Biochemist: The target is a CdiI immunity protein domain-containing protein from Acidobacteriota, possibly just one domain of it. Our binder is a 78-residue minibinder.

Target: MLKRRAAVKKRYGRFFDQVSEILFRNDPIGINFEDNTDEYEPEVETILPRLSECNSHEDVLLVVHEEFRKWFNGDAGPRTNYTRISQEIWDAWQRSELKSKTWQ

Starting binder: SEELAEQLRRMGASVSVVLDEFAVFAPMKNPNARPELELPPDVEFQVREGNGFARILLPAEDANEEVLRRIVDFVRRL

Predicted starting complex, target first:
């Protein structure tokens, strides 16, 4: 379980923490509490590998919402709850060195 | 087992398996009650509580009938 998450953290480095902070700050499910900055790390783990296939903010929105529905089912809520989150992730992804590298 | 997962869903919980993790997300009826979840010692799990909800994560391969029964009992006490 945690081995896979650790591998994703290592692969994406600081970007993993940036996305985790975006999810924590926006708290789309309403589960963060004071010091639980790592609460959405399972979702970050499944979102990050899909970003290389995204060509727009709308692609990121679909990816983010789909992953949240996998984890939370109906409690994920409507896609429109993720518009700001997906925009922030897209902006961070575009500025990251990871997008400019030749990854597989 | 699927019947215990359905029991969790009837109690208001979201139950999912994503990659190799089993996840339960449940509302807390008593936000001041902090029941403890005890699972067999070889099962690594996490419980996060806050803001009226509890989330349980554990390896999907460890989500057997005994473990699920303990999770049901835990959620019932939330």
């Amino acid at each position: 379980m945690l081995k896979r998450r650790a591998a994703v953290k290592k692969r994406y480095g600081r970007f993993f923490d940036q996305v985790s902070e975006i999810l924590f700050r926006n708290d789309p499910i309403g589960i963060n509490f004071e010091d639980n900055t790592d609460e959405y790390e399972p979702e970050v783990e499944t979102i990050l590998p899909r970003l290389s296939e995204c060509n727009s903010h709308e692609d990121v929105l679909l990816v983010v919402h789909e992953e949240f529905r996998k984890w939370f089912n109906g409690d994920a809520g409507p896609r429109t709850n993720y518009t700001r989150i997906s925009q922030e992730i897209w902006d961070a992804w575009q500025r990251s060195e990871l997008k400019s590298k030749t990854w597989q | 087992s699927e019947e215990l997962a359905e029991q969790l869903r009837r109690m208001g919980a979201s139950v999912s398996v994503v990659l190799d993790e089993f996840a339960v997300f449940a509302p807390m009826k008593n936000p001041n009650a902090r029941p403890e979840l005890e699972l067999p010692p070889d099962v690594e799990f996490q419980v996060r509580e806050g803001n009226g909800f509890a989330r349980i994560l554990l390896p999907a391969e460890d989500a057997n009938e005994e473990v699920l029964r303990r999770i049901v009992d835990f959620v019932r006490r939330l």

What is the site like?

Structural biologist: It spans helices and loops. The target offers hydrophobic Ile29, Ile31, Trp71 and Phe72, acidic Asp38, Glu39, Glu43 and Asp75, and basic Arg4 and Arg5. The binder meets them mainly with its four strands. All structures and binding effects here are model predictions, not experimental findings.

Biochemist: The first round is Q46R/F53K. Binder Gln46, on strand 3, has no steady contact, and Phe53, on strand 4, grazes target Ile31. Would this variant lose grip?

Structural biologist: No, its predicted grip tightens, making it the working design. Arg46 forms a salt bridge with target Asp38, Lys53 with Asp75, and binder Arg55 gains one with Glu39. Positive charge probably suits this acidic surface, though the round cannot separate the mutations.

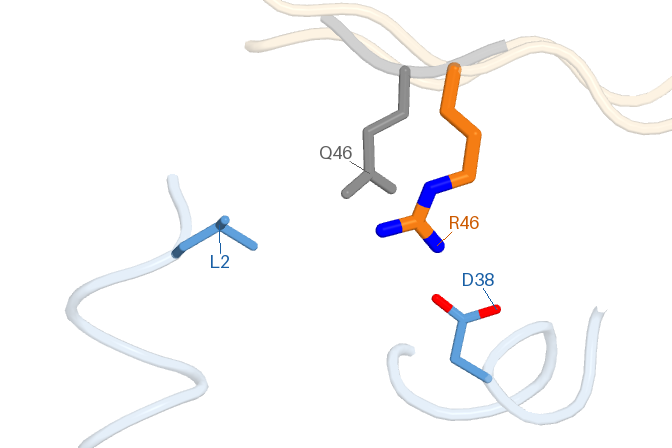
Q46R near target Leu2 and Asp38, with the old side chain gray, the new one orange and target residues blue. These views use one predicted model apiece and draw its polar contacts as dashes; a bond that most other predictions lack is treated as absent in the text.

Biochemist: With G50K, where strand 3's Gly50 brushes target Gly30 and Ile31, is binding tighter or looser than the working design's?

Structural biologist: Looser, in the prediction. Lys50 packs against target Ile31 and Asn32 and hydrogen-bonds to Asn32. But the binder loses Asn51's packing on Gly30 and the Lys53–Asp75 and Arg55–Glu39 bridges, so a long side chain here may displace its neighbours.

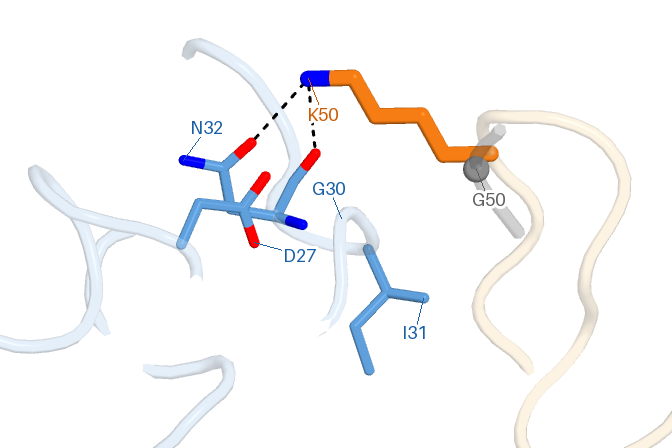
G50K with target Asp27, Gly30, Ile31 and Asn32.

Biochemist: Pro59, on strand 4, rests against target Met1. Before I order P59L, does it hurt?

Structural biologist: Yes, predicted binding suffers badly. The complex has no reliable pose, so I cannot describe new contacts. Proline's ring may hold the backbone in a shape this region needs.

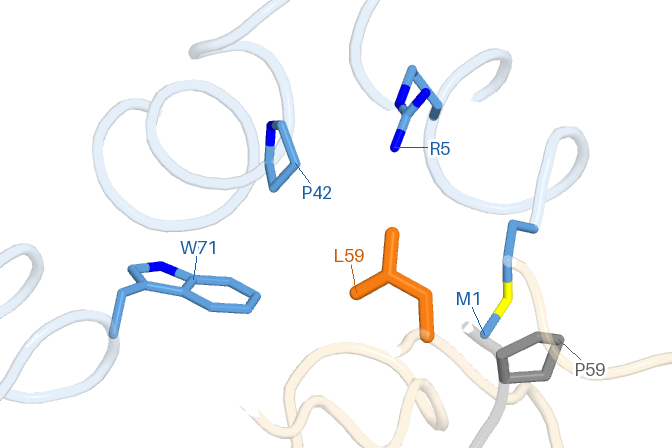
P59L with target Met1, Arg5, Pro42 and Trp71.

Biochemist: In strand 1, Ser16 hydrogen-bonds to target Trp71's backbone, while binder Arg46 pairs with Asp38. Say whether S16R/R46Q hurts or helps.

Structural biologist: It hurts, the model says. Arg16 reaches target Glu39, Glu43 and Phe72, but gives up the Trp71 bond, and Gln46 holds nothing. The pose shifts, separating binder Val18 from target Lys70 and binder Asp20 from Arg4. The new salt bridges apparently don't repay those losses.

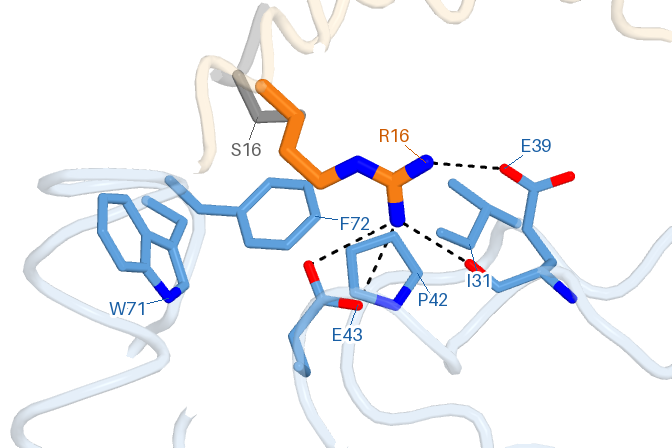
S16R, with the old binder laid onto the new pose, near target Ile31, Glu39, Pro42, Glu43, Trp71 and Phe72.

Biochemist: Loop residue Asp20 pairs with target Arg4. Arg55, on strand 4, bridges to target Glu39 and Glu43, bonds to Glu39's backbone and lies against Phe72. Weaker or stronger with D20W/R55N?

Structural biologist: Predicted weaker, with a pose too uncertain to read. Both mutations remove a charge that complements the target, so either could be responsible.

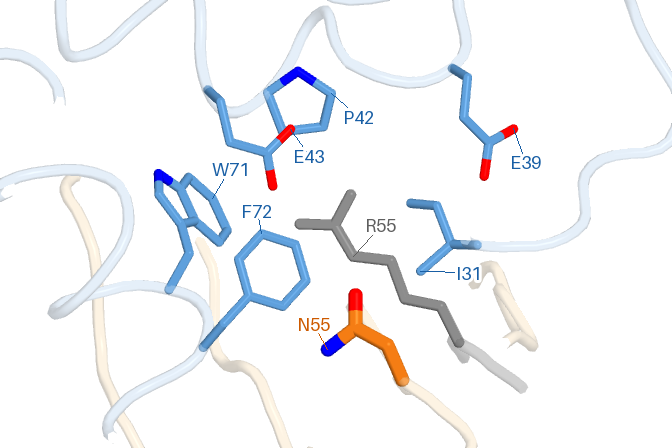
R55N with target Ile31, Glu39, Pro42, Glu43, Trp71 and Phe72.

Biochemist: Glu21, on strand 2, packs against target Met1 and Trp71 and pairs with Arg5, but lies near Glu45. Your best estimate for E21L?

Structural biologist: It preserves binding, by this estimate, and we keep Glu21. Leucine retains the packing. Losing the attraction to Arg5 may be offset by escaping the repulsion from Glu45.

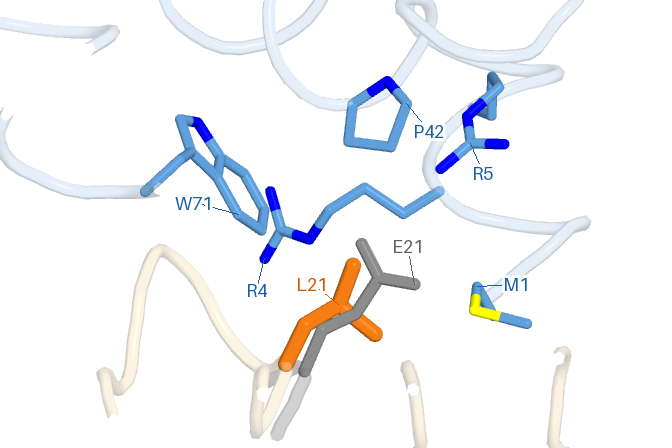
E21L with target Met1, Arg4, Arg5, Pro42 and Trp71.

Biochemist: Strand 3's Glu49 only skims target Ile31 and Phe33. Would E49M loosen the grip?

Structural biologist: No, the modelled grip tightens, and Met49 joins the working design. It hardly meets Phe33, but its neighbours rearrange. Binder Arg46 switches from target Asp38 to Glu39, Lys53 trades Asp75 for Ile29's backbone, and Asn51 bonds to Asn32's backbone. Removing a negative charge near an acidic surface may be the benefit.

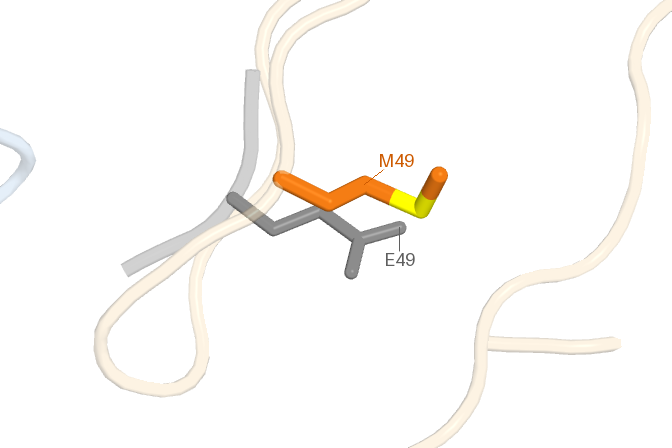
E49M, with no target residue close enough to draw.

Biochemist: And L58M, where Leu58 on strand 4 just brushes target Met1: tighter or looser?

Structural biologist: Tighter, as computed, so it carries forward. Met58 is equally marginal at the interface, although binder Asn51 gains packing on target Phe33. The contacts offer no direct explanation.

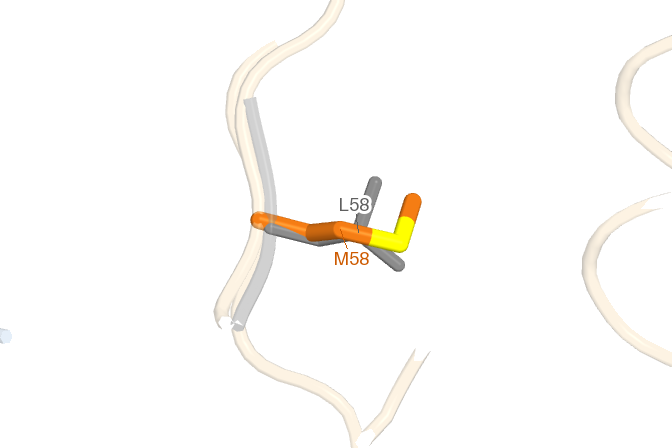
L58M, with no target residue close enough to draw.

Biochemist: Next is L19E/M28A, both in loops. Leu19 packs against target Arg4 and Thr46, and Met28 has no steady partner. Does the pair hurt?

Structural biologist: Yes, predicted binding suffers. Glu19 bridges to Arg4 but leaves Thr46, and Ala28 makes no steady contact. Binder Asp20 loses its own bridge to Arg4, and Glu21 its packing on target Met1. The neighbouring acids may compete for Arg4.

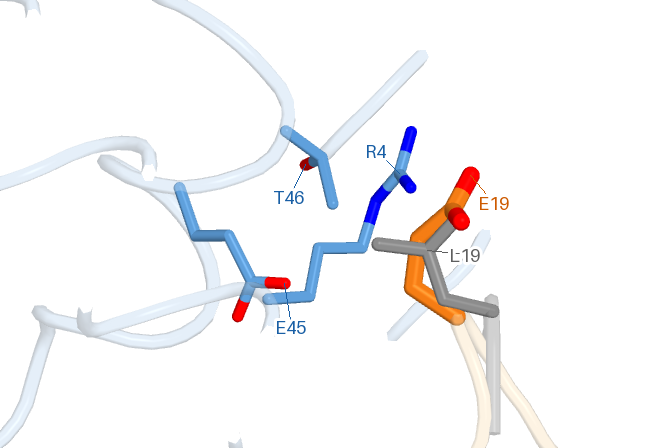
L19E with target Arg4, Glu45 and Thr46.

Biochemist: Then take M28A alone, at that position with no steady contact. Does it hurt or help?

Structural biologist: Neither, in the model, and Met28 stays. Ala28 remains unengaged, while binder Ser14 picks up target Asn73 and Arg48 picks up Phe33. That suggests the previous loss involved Glu19 or the combination.

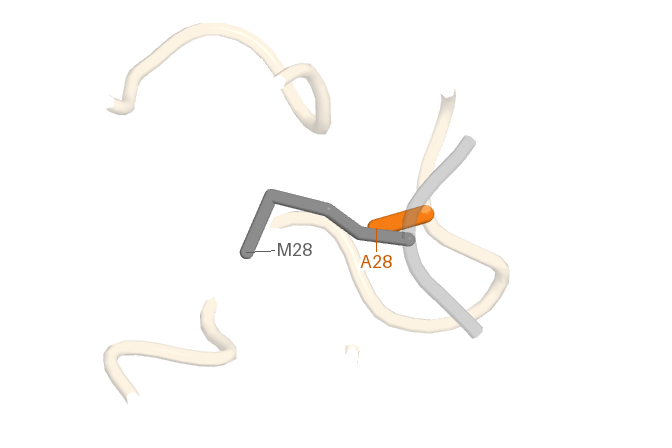
M28A, with no target residue close enough to draw.

Biochemist: Ala5, in the binder's first helix, has no lasting target contact. Weaker or stronger with A5L?

Structural biologist: Neither, as predicted, so we keep alanine. Leu5 doesn't engage the target either, presumably leaving its extra bulk nothing to bind.

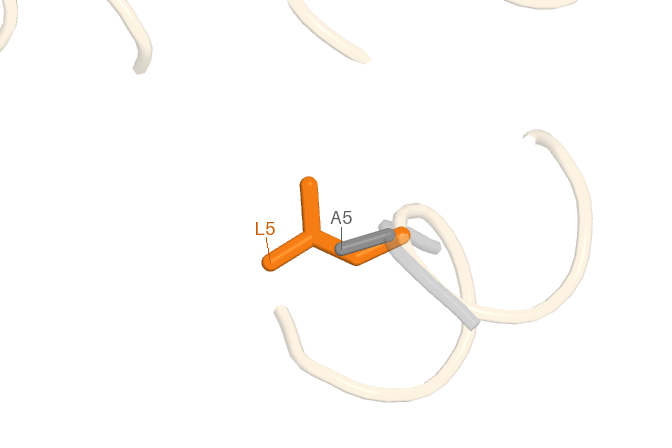
A5L, with no target residue close enough to draw.

Biochemist: Binder Met49 only grazes target Phe33. What is your estimate for M49V?

Structural biologist: It weakens binding, by this estimate. Valine grazes Phe33 too, so the contacts don't explain it. Since valine is also uncharged, removing Glu49's charge may not be all that methionine contributes.

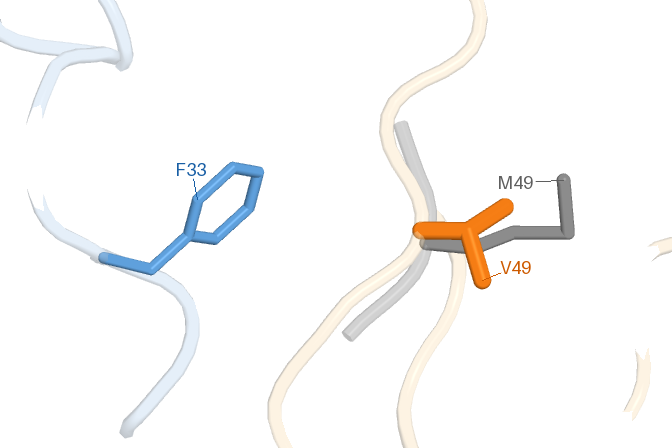
M49V with target Phe33.

Biochemist: Arg48, on strand 3, packs against target Asn36 and bridges to Asp38 and Glu39. Would R48T lose grip?

Structural biologist: Yes, the predicted grip loosens. Thr48 touches target Phe33 and hydrogen-bonds to Glu39, and binder Arg46 takes up Asp38, but Asn51 leaves Phe33. A short, neutral side chain probably cannot replace arginine's reach across the acidic pair.

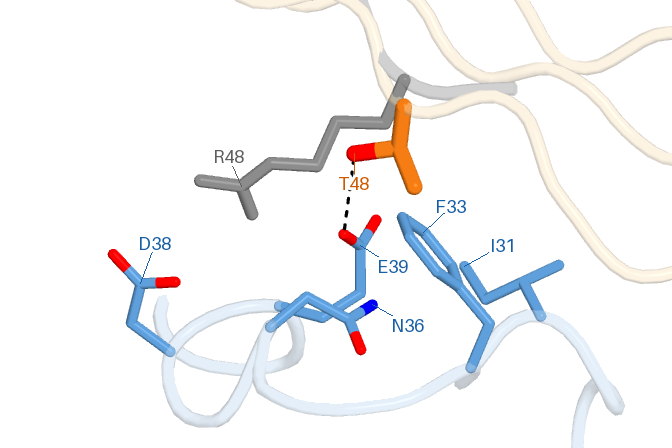
R48T with target Ile31, Phe33, Asn36, Asp38 and Glu39.

Biochemist: Now E6Q/L19E. Glu6, in the first helix, has no steady contact, and Leu19 still lies against target Arg4 and Thr46. Tighter or looser?

Structural biologist: Tighter in the prediction, and both enter the working design. Glu19 bridges to Arg4 while keeping Thr46 this time, and binder Ser14 gains target Asn73. Gln6 stays unengaged, but offsets the added negative charge, which may matter. L19E has now been in a losing pair and a winning one, so neither mutation earns sole credit.

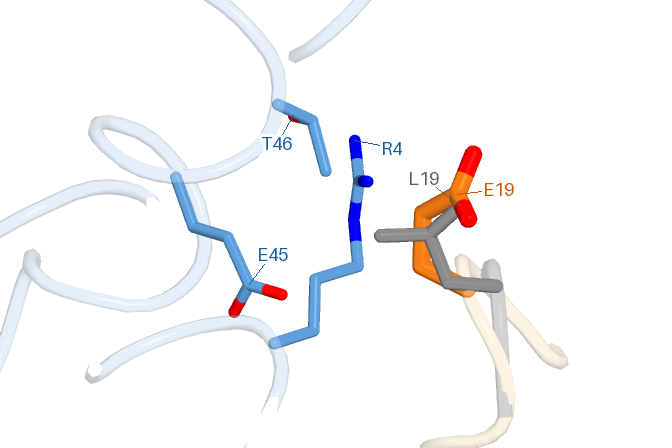
L19E with target Arg4, Glu45 and Thr46.

Biochemist: Binder Gly50 now skims target Phe33, and strand 4's Leu57 skims Pro42 and Trp71. Before I order G50F/L57F, does it hurt?

Structural biologist: Yes, predicted binding falls sharply. Phe50 packs on target Ile31 and Phe33, and Phe57 on Pro42 and Trp71. However, binder Glu19 loses Thr46, Glu21 loses Trp71, and Arg46 loses its bond to Glu39's backbone and sits near the like-charged Arg5. Either ring may wedge the surfaces out of alignment.

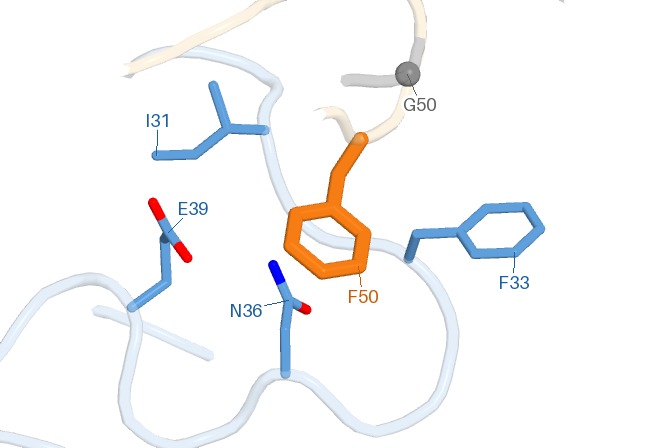
G50F with target Ile31, Phe33, Asn36 and Glu39.

Biochemist: Binder Arg46 holds target Glu39 by side chain and backbone. Loop residue Asn51 bonds to target Gly30's backbone and packs on Phe33. Does R46W/N51H hurt or help?

Structural biologist: It hurts greatly, as modelled. Trp46 lies against Met1 and Glu39 without the polar bonds. His51 packs on Gly30 and Phe33, bonding to Asn32's backbone instead. Losing the charge pair is a plausible cause, but histidine may contribute.

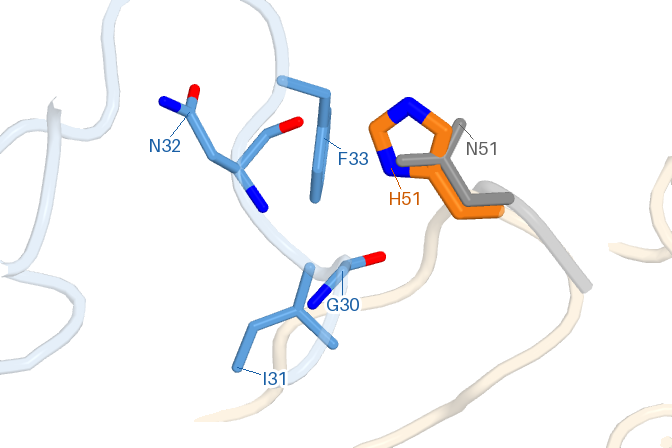
N51H with target Gly30, Ile31, Asn32 and Phe33.

Biochemist: Back to binder Arg48, against target Asn36, Asp38 and Glu39. Weaker or stronger with R48K?

Structural biologist: Predicted much weaker. Lys48 keeps the salt bridges, bonds to Asn36 and touches Phe33. Yet binder Arg55 loses its Glu39 bridge, Arg46 its bond to that backbone, and Ser14 its Asn73 packing. With threonine also worse, arginine's broad guanidinium group may organise this network, though the size of the drop is hard to explain.

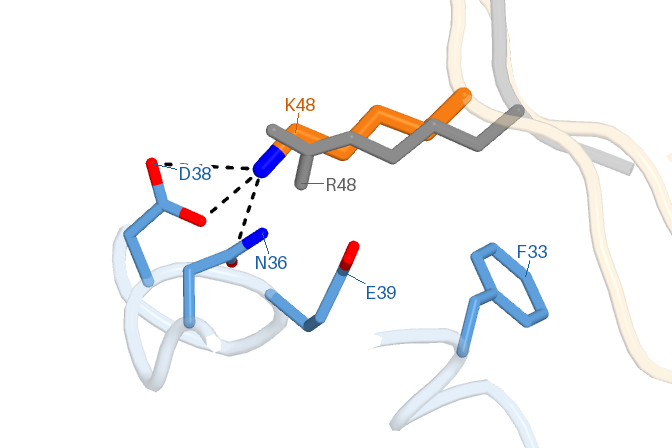
R48K with target Phe33, Asn36, Asp38 and Glu39.

Biochemist: Binder Glu19 pairs with target Arg4 and touches Thr46. Phe25, on strand 2, nestles among target Ile29, Ile31, Phe72 and Asp75. Your estimate for E19R/F25V?

Structural biologist: It greatly weakens binding, by this estimate. Arg19 keeps the packing but puts like charge beside Arg4, and Val25 reaches only Phe72. Binder Ser14 and Ser16 also lose hydrogen bonds to Asp75 and Lys70's backbone, respectively. Repulsion and an underfilled hydrophobic patch could both contribute.

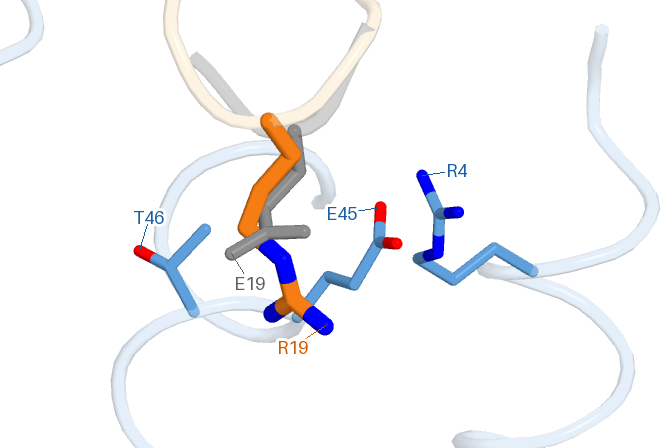
E19R with target Arg4, Glu45 and Thr46.

Biochemist: Binder Lys53 bonds to target Ile29's backbone and packs on Ile31. Would K53F lose grip?

Structural biologist: Yes, the computed grip loosens. Phenylalanine keeps Ile31 but cannot make the hydrogen bond. Binder Ser14 also loses target Asn73, and Arg46 its bond to Glu39's backbone. This reversal isolates position 53 and suggests that lysine's charged tip matters.

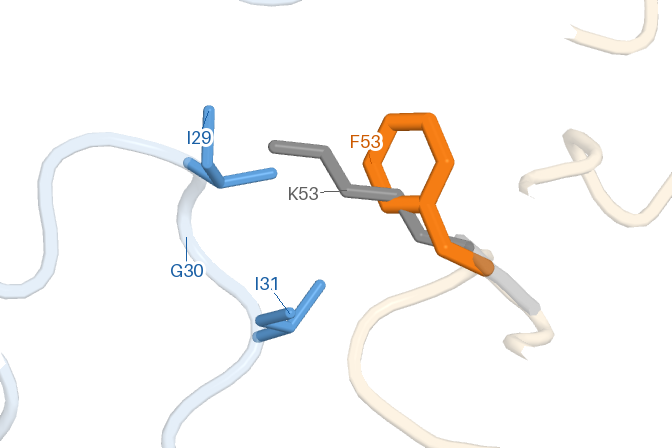
K53F with target Ile29, Gly30 and Ile31.

Biochemist: Which design comes out best overall?

Structural biologist: The one carrying E6Q/L19E/Q46R/E49M/F53K/L58M. It is predicted to bind far better than the start, with a confidently modelled interface.

Final binder: SEELAQQLRRMGASVSVVEDEFAVFAPMKNPNARPELELPPDVEFRVRMGNGKARILMPAEDANEEVLRRIVDFVRRL

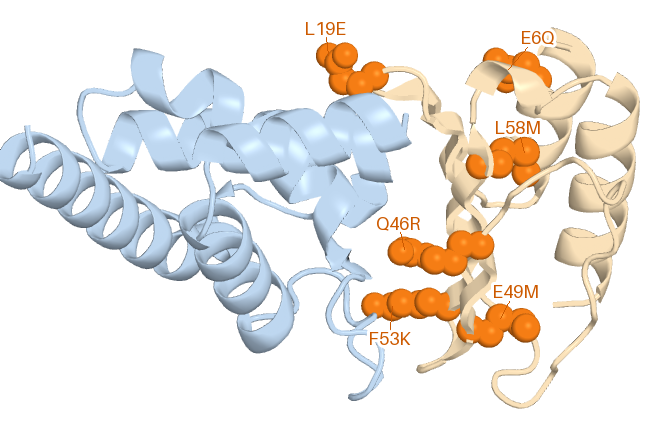
The final complex, with the target pale blue, the binder pale orange and side chains differing from the start as orange spheres.

Biochemist: So what does this target want from a binder?

Structural biologist: The predictions favor arginines at binder positions 46, 48 and 55, facing target Asp38, Glu39 and Glu43, and a lysine at 53 that reaches Ile29's backbone. Binder Phe25 covers the hydrophobic patch of Ile29, Ile31 and Phe72, while Val18 and Ala23 lie against Trp71. Small polar side chains, Ser14, Ser16 and Asn51, bond to the target's backbone. Several of these were changed only in pairs or not at all, so their individual worth is uncertain.

Near target Arg4, the favored design has Glu19, though its benefit depends on context, and binder position 21 accepts glutamate or leucine. The predictions also prefer Gly50, Pro59 and methionines at 49 and 58, for reasons the contacts only partly reveal. They disfavor bulk at 50, even lysine in place of Arg48, and probably positive charge beside Arg4. Above all, they warn against gaining a local contact at the cost of the surrounding network.